Mutating a minibinder against an Aquisalimonas DUF2249 protein

The target is a DUF2249 domain-containing protein from Aquisalimonas.

Target sequence: MAHTVPKSALEHQYTAVLDLRVHDPRERLPLLELTLGALTPGEDLLLVTDAEPERLRGHIHERYAGVYTWEQLESGPVLWRARLLRLSPDNPA

Starting minibinder, 67 residues: MIYINVFIDEKGNVYKVVAMTEDGEPISREEALRYLEKKGYKYTVEKDVPENPRYEVHSVVIPESLQ

In silico complex, binder last:
């Protein structure tokens, strides 16, 4: 079950980084979903936005319950960062 | 709209290409690469991927009317 690579207290390496700041708000959910669909179980994504990602988070929670976790790492006011983890099929949330 | 996400490792090599239409219809890697070529993006396709790679996702959005 413990698929997360052990890390030192201050170090973490994400599988992928998706920066949505340069994209029109209407494009952001499709791009996020496309990115998440490419992750294999145990992989994670660092999501970067320039605005509160409440709508994105809500869609992921509603549509993909138990498939991904959402951990908000930074909540503005300039930059929002979240970690999304693809859960293993044997241990859905 | 056509959404294309390119997963690129720290050396600039392409790990994955995933793409779909606005309606969620999947687009093949080959077709997605052709769209990228038309827009002037140049990517090296790589078949070898290190375990637990670190990738940056480059997103490209292309209007379907451009064919």
């Amino acid at each position: 079950m413990a698929h997360t690579v052990p890390k030192s207290a201050l170090e973490h390496q994400y599988t992928a980084v998706l920066d949505l700041r340069v994209h029109d708000p209407r494009e952001r959910l499709p791009l996020l979903e496309l990115t998440l669909g490419a992750l294999t179980p145990g992989e994670d994504l660092l999501l970067v936005t320039d605005a509160e990602p409440e709508r994105l988070r809500g869609h992921i929670h509603e549509r993909y319950a138990g498939v991904y976790t959402w951990e908000q790492l930074e909540s503005g006011p300039v930059l929002w960062r979240a970690r999304l983890l693809r859960l293993s099929p044997d241990n859905p949330a | 709209m056509i959404y294309i996400n390119v997963f690129i490792d720290e050396k600039g090599n392409v790990y994955k290409v995933v793409a779909m239409t606005e309606d969620g219809e999947p687009i093949s890697r080959e077709e997605a690469l052709r769209y990228l070529e038309k827009k002037g993006y140049k990517y090296t396709v790589e078949k070898d991927v290190p375990e637990n790679p670190r990738y940056e996702v480059h997103s490209v959005v292309i209007p379907e009317s451009l064919q």

Every structure and binding outcome here comes from a computed prediction of the interface, not from measurement.

The first step, Y55E in the binder's third strand, scores below the starting design and is dropped. Y55 forms backbone hydrogen bonds with target T15 and V17 and rests against T15 and A16. With glutamate there, the model cannot place the binder reliably. Glutamate has the same backbone groups, so the likely cause is the side chain, which trades a broad ring for a charge and is less suited to a β-strand.

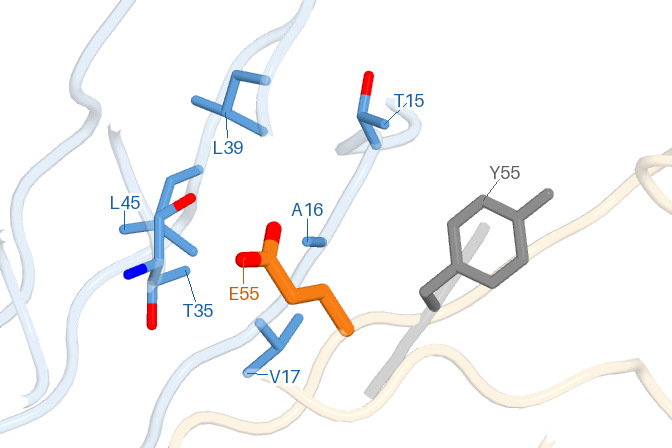
Y55E laid onto the earlier pose near target T15, A16 and V17, with the old side chain gray, the new one orange and target residues blue. Only one of the repeated predictions is pictured each time, with dashes for its possible hydrogen bonds; the description keeps to bonds found in a majority of the models.

Y3F, in the first strand, improves predicted binding and becomes the best design so far. Tyrosine and phenylalanine both lie against E27, P30 and L31 on a target helix, so the contacts alone do not explain the gain. The mutation removes only a hydroxyl, and a plain ring may be easier to bury against proline and leucine.

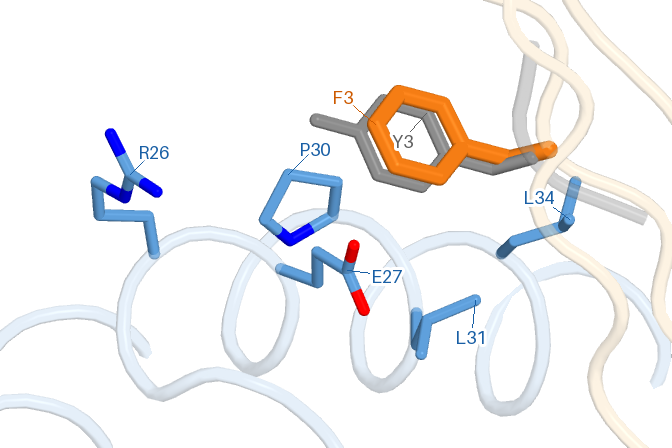
Y3F beside target E27, P30 and L31.

With V18L in the second strand, the design ranks far worse, and valine stays. Binder V18 fits against target L34 and A38, whereas the leucine variant has no dependable placement. Both residues are hydrophobic, which points to shape: leucine reaches farther and may crowd the helix, and it lacks the β-branching that suits valine to a strand.

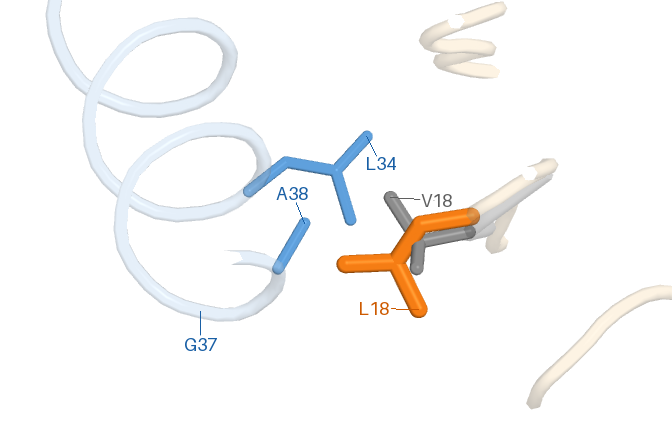
V18L beside target L34, G37 and A38.

The next step, I4M in the first strand, sharply reduces predicted binding. Binder I4 only grazes target L34, yet methionine leaves the arrangement of the complex uncertain. Side chains alternate sides along a strand, so I4, between the target-facing F3 and N5, probably points into the binder. A flexible methionine may support the fold less well.

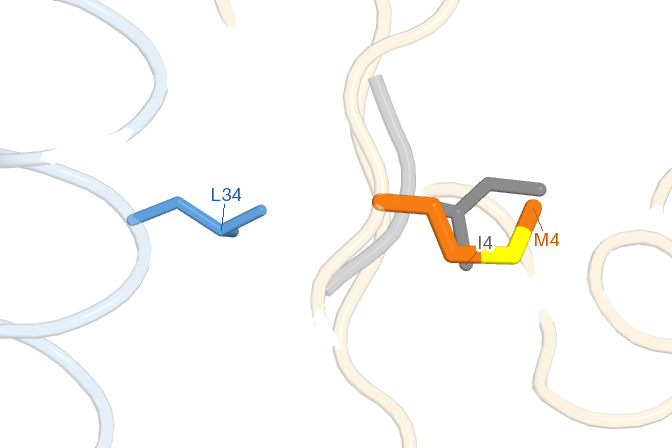
I4M near target L34.

At the same position, I4L also scores far below the best design so far, and isoleucine is retained. There is only a faint contact with target L34 to lose, but again no trustworthy complex emerges. Leucine matches isoleucine in size, so the two mutations together suggest a need for the β-branched shape.

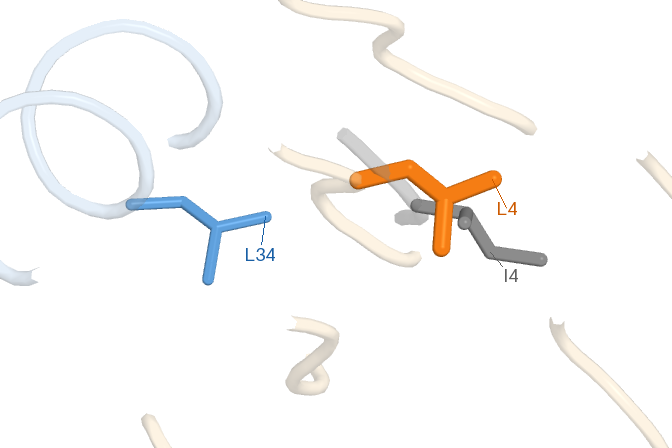
I4L laid onto the earlier pose near target L34.

The N5A variant is expected to be a much weaker binder and is set aside. From the first strand, N5 hydrogen-bonds to target T35 and the backbone of L31 while touching L34. Alanine's methyl group can form no such bonds, and the model finds no clear binding mode. Asparagine plausibly fixes the strand's position on the helix, since hydrogen bonds depend on direction more than hydrophobic contacts do.

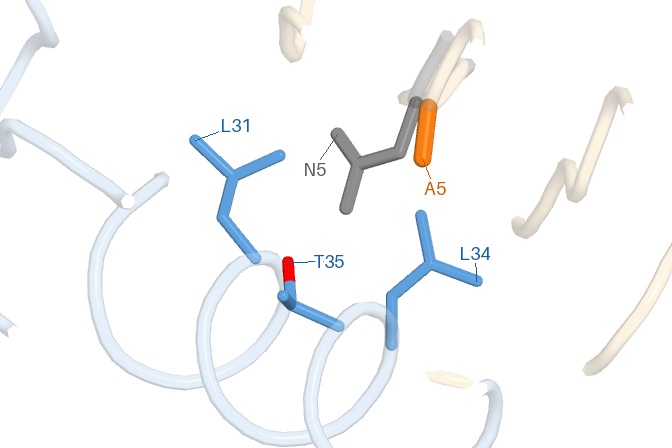
N5A beside target L31, L34 and T35.

E56Y, in the third strand, ranks better and is carried forward with Y3F. Glutamate hardly reaches target V17, whereas tyrosine settles against it, offering a ring face to a nonpolar side chain. Binder loop residue E51 also gains contacts with target Y14 and L46 and a salt bridge to R81. The benefit may come from the new packing, the newly engaged loop, or both.

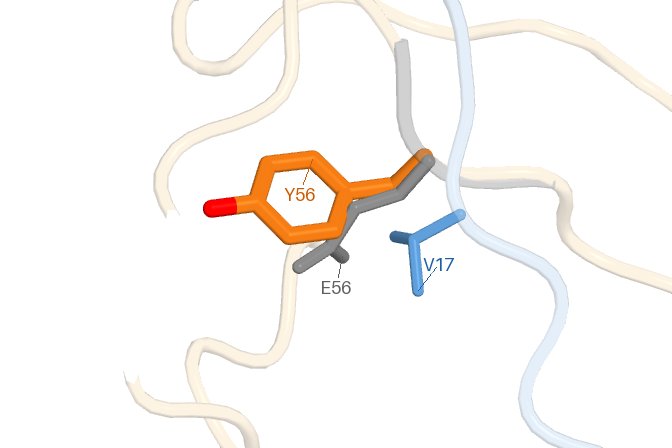
E56Y beside target V17.

K16I, in the second strand, makes the design far less likely to bind, by the model, and is not kept. Binder K16 donates a hydrogen bond to the backbone of target A38, near the end of the helix, where free carbonyls tend to welcome a positive group. Isoleucine has no side-chain donor, which may be why the variant cannot be positioned with confidence.

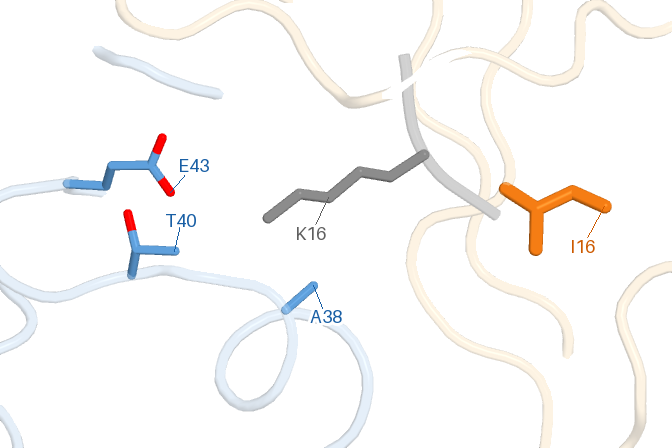
K16I laid onto the earlier pose near target A38, T40 and E43.

Predicted binding is greatly reduced by Y55H, so tyrosine remains. In the best design so far, Y55 pairs its backbone with target T15 and V17 and leans on T15; with histidine, the docking is unresolved. Taken with Y55E, this suggests that the position favors a large, fairly nonpolar side chain, and that a smaller, more polar ring is not enough.

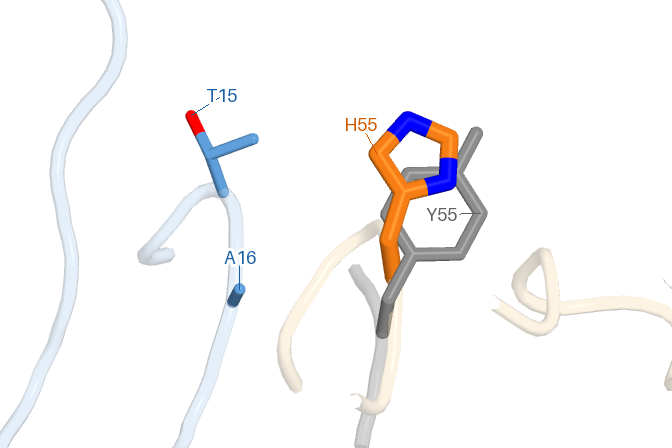
Y55H beside target T15 and A16.

A19Q, in the second strand, ranks far worse and is discarded. Binder A19 makes only glancing contact with target L34, and the glutamine variant has no reliable fit. Lying between the binder's target-facing V18 and M20, the alanine probably points inward, where a longer polar side chain would be hard to house.

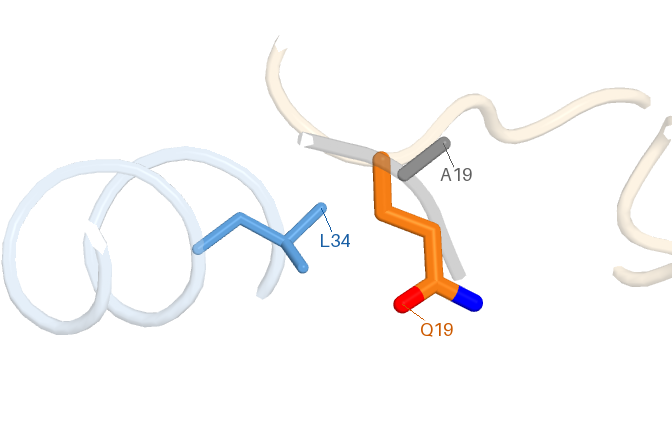
A19Q near target L34.

The K16F variant scores far below the best design so far, and lysine stays. Phenylalanine cannot supply the side-chain hydrogen bond to the backbone of target A38, and the binder's placement again becomes doubtful. An aliphatic and an aromatic replacement fare alike, which suggests that lysine's polar, charged tip is what matters.

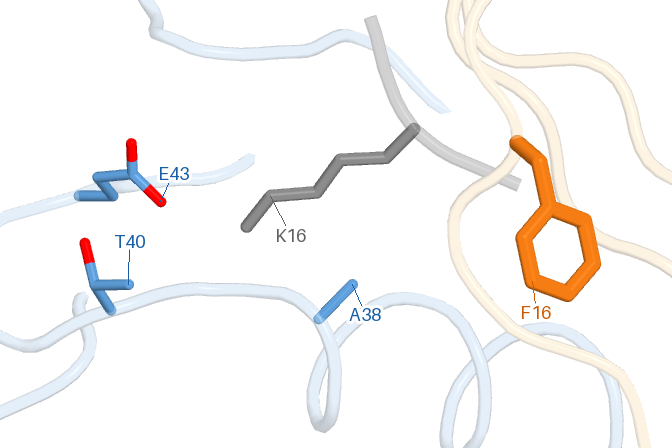
K16F laid onto the earlier pose near target A38, T40 and E43.

S59A, in the third strand, leaves predicted binding essentially unchanged and is not adopted. Alanine keeps serine's contacts with target H23 and L31 and adds a backbone hydrogen bond to H23, while binder E46 comes close to the similarly negative target D19. These effects may cancel, or both may be minor. In either case the serine hydroxyl appears dispensable.

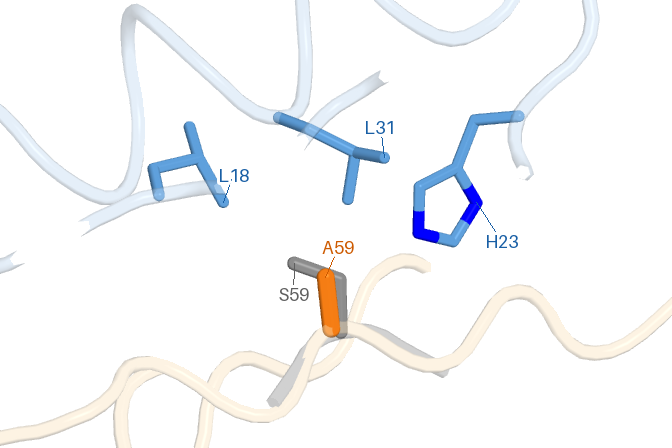
S59A beside target L18, H23 and L31.

Y41E, in a binder loop, scores above the best design so far and joins Y3F and E56Y. Neither residue at this position touches the target consistently. Elsewhere, binder V57 loses contact with target T35, and binder V61 with target L31. The contacts do not explain the improvement, though an indirect effect through the binder's own structure is possible.

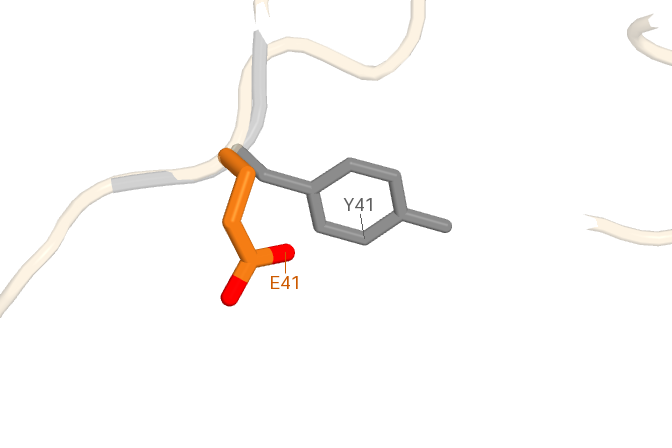
Y41E, with no target residue close enough to be drawn.

Another loop mutation, P50K, ranks about the same, so proline is retained. Neither proline nor lysine makes a lasting contact with the target. Exchanging a rigid residue for a flexible, charged one seems to matter little here, even next to the binder's salt-bridging E51.

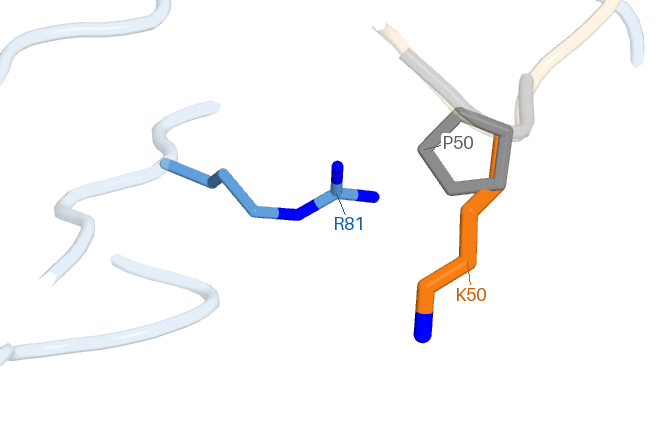
P50K near target R81.

With F7E in the first strand, the design is expected to be a far weaker binder, and the mutation is dropped. F7 covers target A16, T35 and A38, bridging the target's strand and helix; glutamate merely brushes A38. Binder Y56 also loses its contact with target V17, and a new backbone hydrogen bond from binder R54 to target T15 does not compensate. A carboxylate is probably a poor match for this largely nonpolar patch.

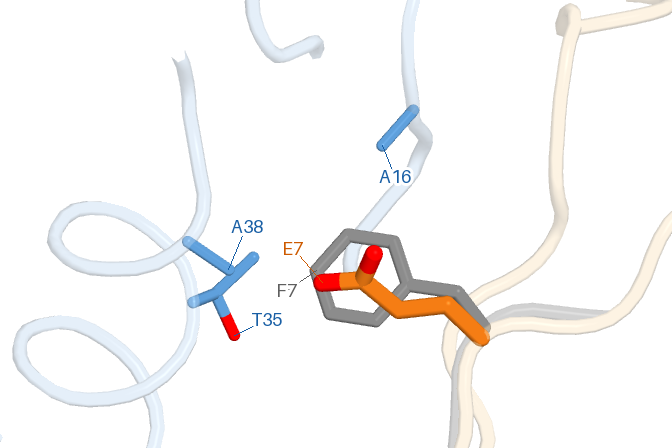
F7E beside target A16, T35 and A38.

F7V likewise ranks far worse, leaving phenylalanine in place. Valine keeps no steady hold on target A16, T35 or A38. The losses spread: binder N5 and Y55 give up hydrogen bonds to the backbones of target L31 and V17, respectively, and binder P53 leaves target Y14. Hydrophobicity alone thus seems insufficient. The small target residues here appear to leave a space that takes a large side chain to fill.

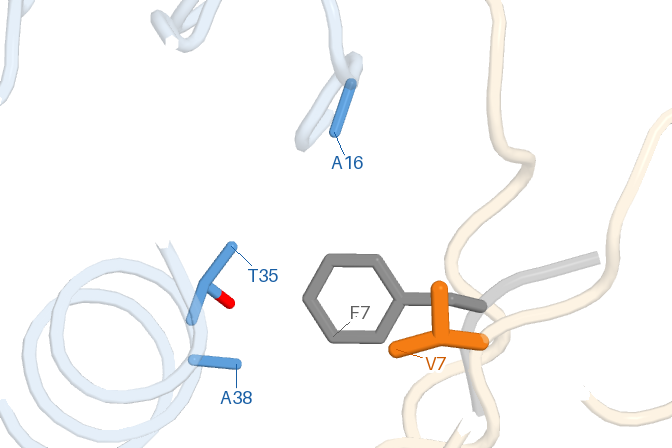
F7V beside target A16, T35 and A38.

By the model, V57Y in the third strand is much less likely to bind, and it is rejected. Binder V57 pairs its backbone with target V17 and nestles against V17 and L18. The tyrosine variant yields no convincing complex. Its ring may be too bulky for a site where the two backbones must come within hydrogen-bonding distance.

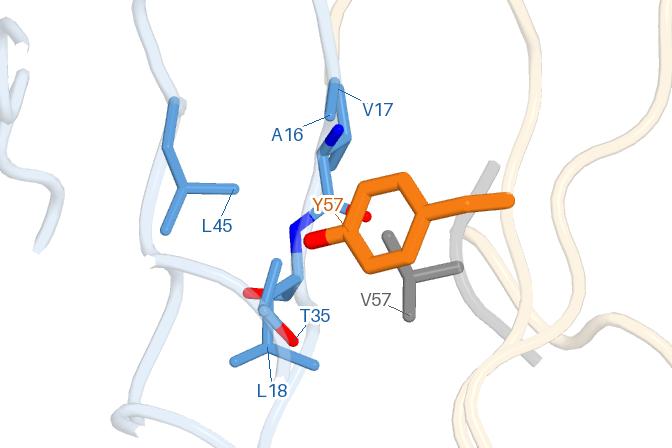
V57Y beside target A16, V17, L18 and T35.

A19R strongly reduces predicted binding, and alanine stays. The marginal contact of binder A19 with target L34 does little to explain why the arginine variant has no well-defined position. As with glutamine, a long polar side chain may disturb the binder's own packing.

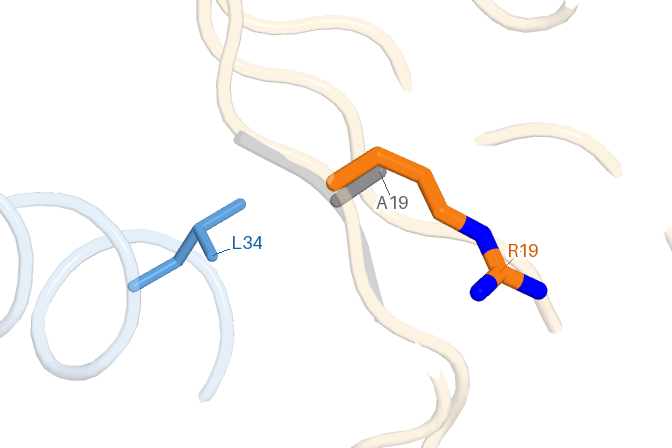
A19R near target L34.

F3V scores far below the best design so far and is not kept. Valine still touches target P30 and L31 and adds L34, but it loses E27. Across the interface, binder E51 loses target Y14 and L46 and its salt bridge to R81. The ring, present in both tyrosine and phenylalanine, may help set the angle of the whole binder, so that shrinking it loosens a distant loop.

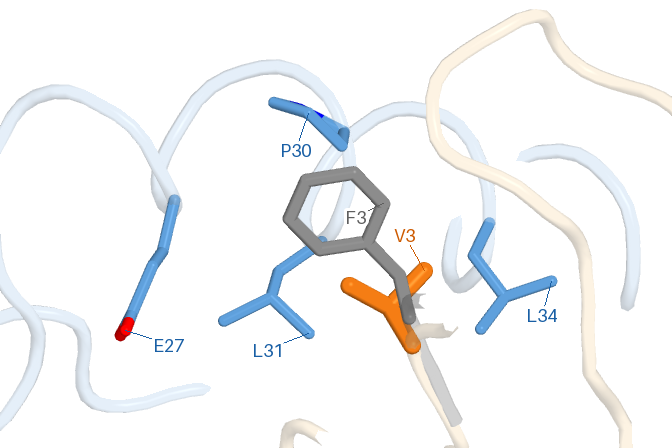
F3V beside target E27, P30, L31 and L34.

The best design overall carries Y3F, Y41E and E56Y. It ranks far better than the starting design, and its interface is predicted with confidence.

Final sequence: MIFINVFIDEKGNVYKVVAMTEDGEPISREEALRYLEKKGEKYTVEKDVPENPRYYVHSVVIPESLQ

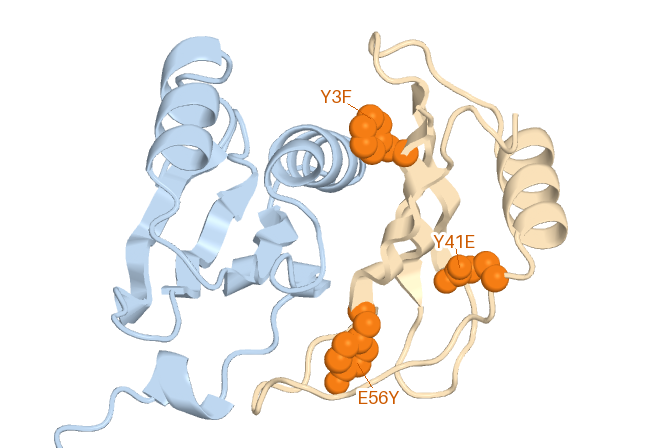
The final complex, with the target pale blue, the binder pale orange and the side chains changed by Y3F, Y41E and E56Y as orange spheres.

The predictions favor a binder that covers the target helix from E27 to A38 while pairing backbone to backbone with target T15 and V17. On the helix side, they favor phenylalanine at binder position 3, against target E27, P30 and L31, and at position 7, across A16, T35 and A38. Binder V18 supplies a compact nonpolar contact, and N5 and K16 supply side chains that hydrogen-bond to the helix. Binder M20 and V61 also touch this helix, but no mutation tests them.

Along the paired strand, the preferred binder residues are tyrosine at 55, tyrosine at 56 against target V17, and a compact valine at 57. The higher-ranking designs also bring binder E51 to target R81. Position 59 accepts serine or alanine, and glutamate is favored over tyrosine at 41 for reasons the contacts do not reveal.

The predictions argue against shrinking the rings at binder positions 3, 7 and 55, placing a negative charge at 7 or 55, enlarging V18 or V57, and replacing N5 or K16 with nonpolar residues. They also favor keeping the binder's I4 and A19, which scarcely meet the target but probably support the strands that do.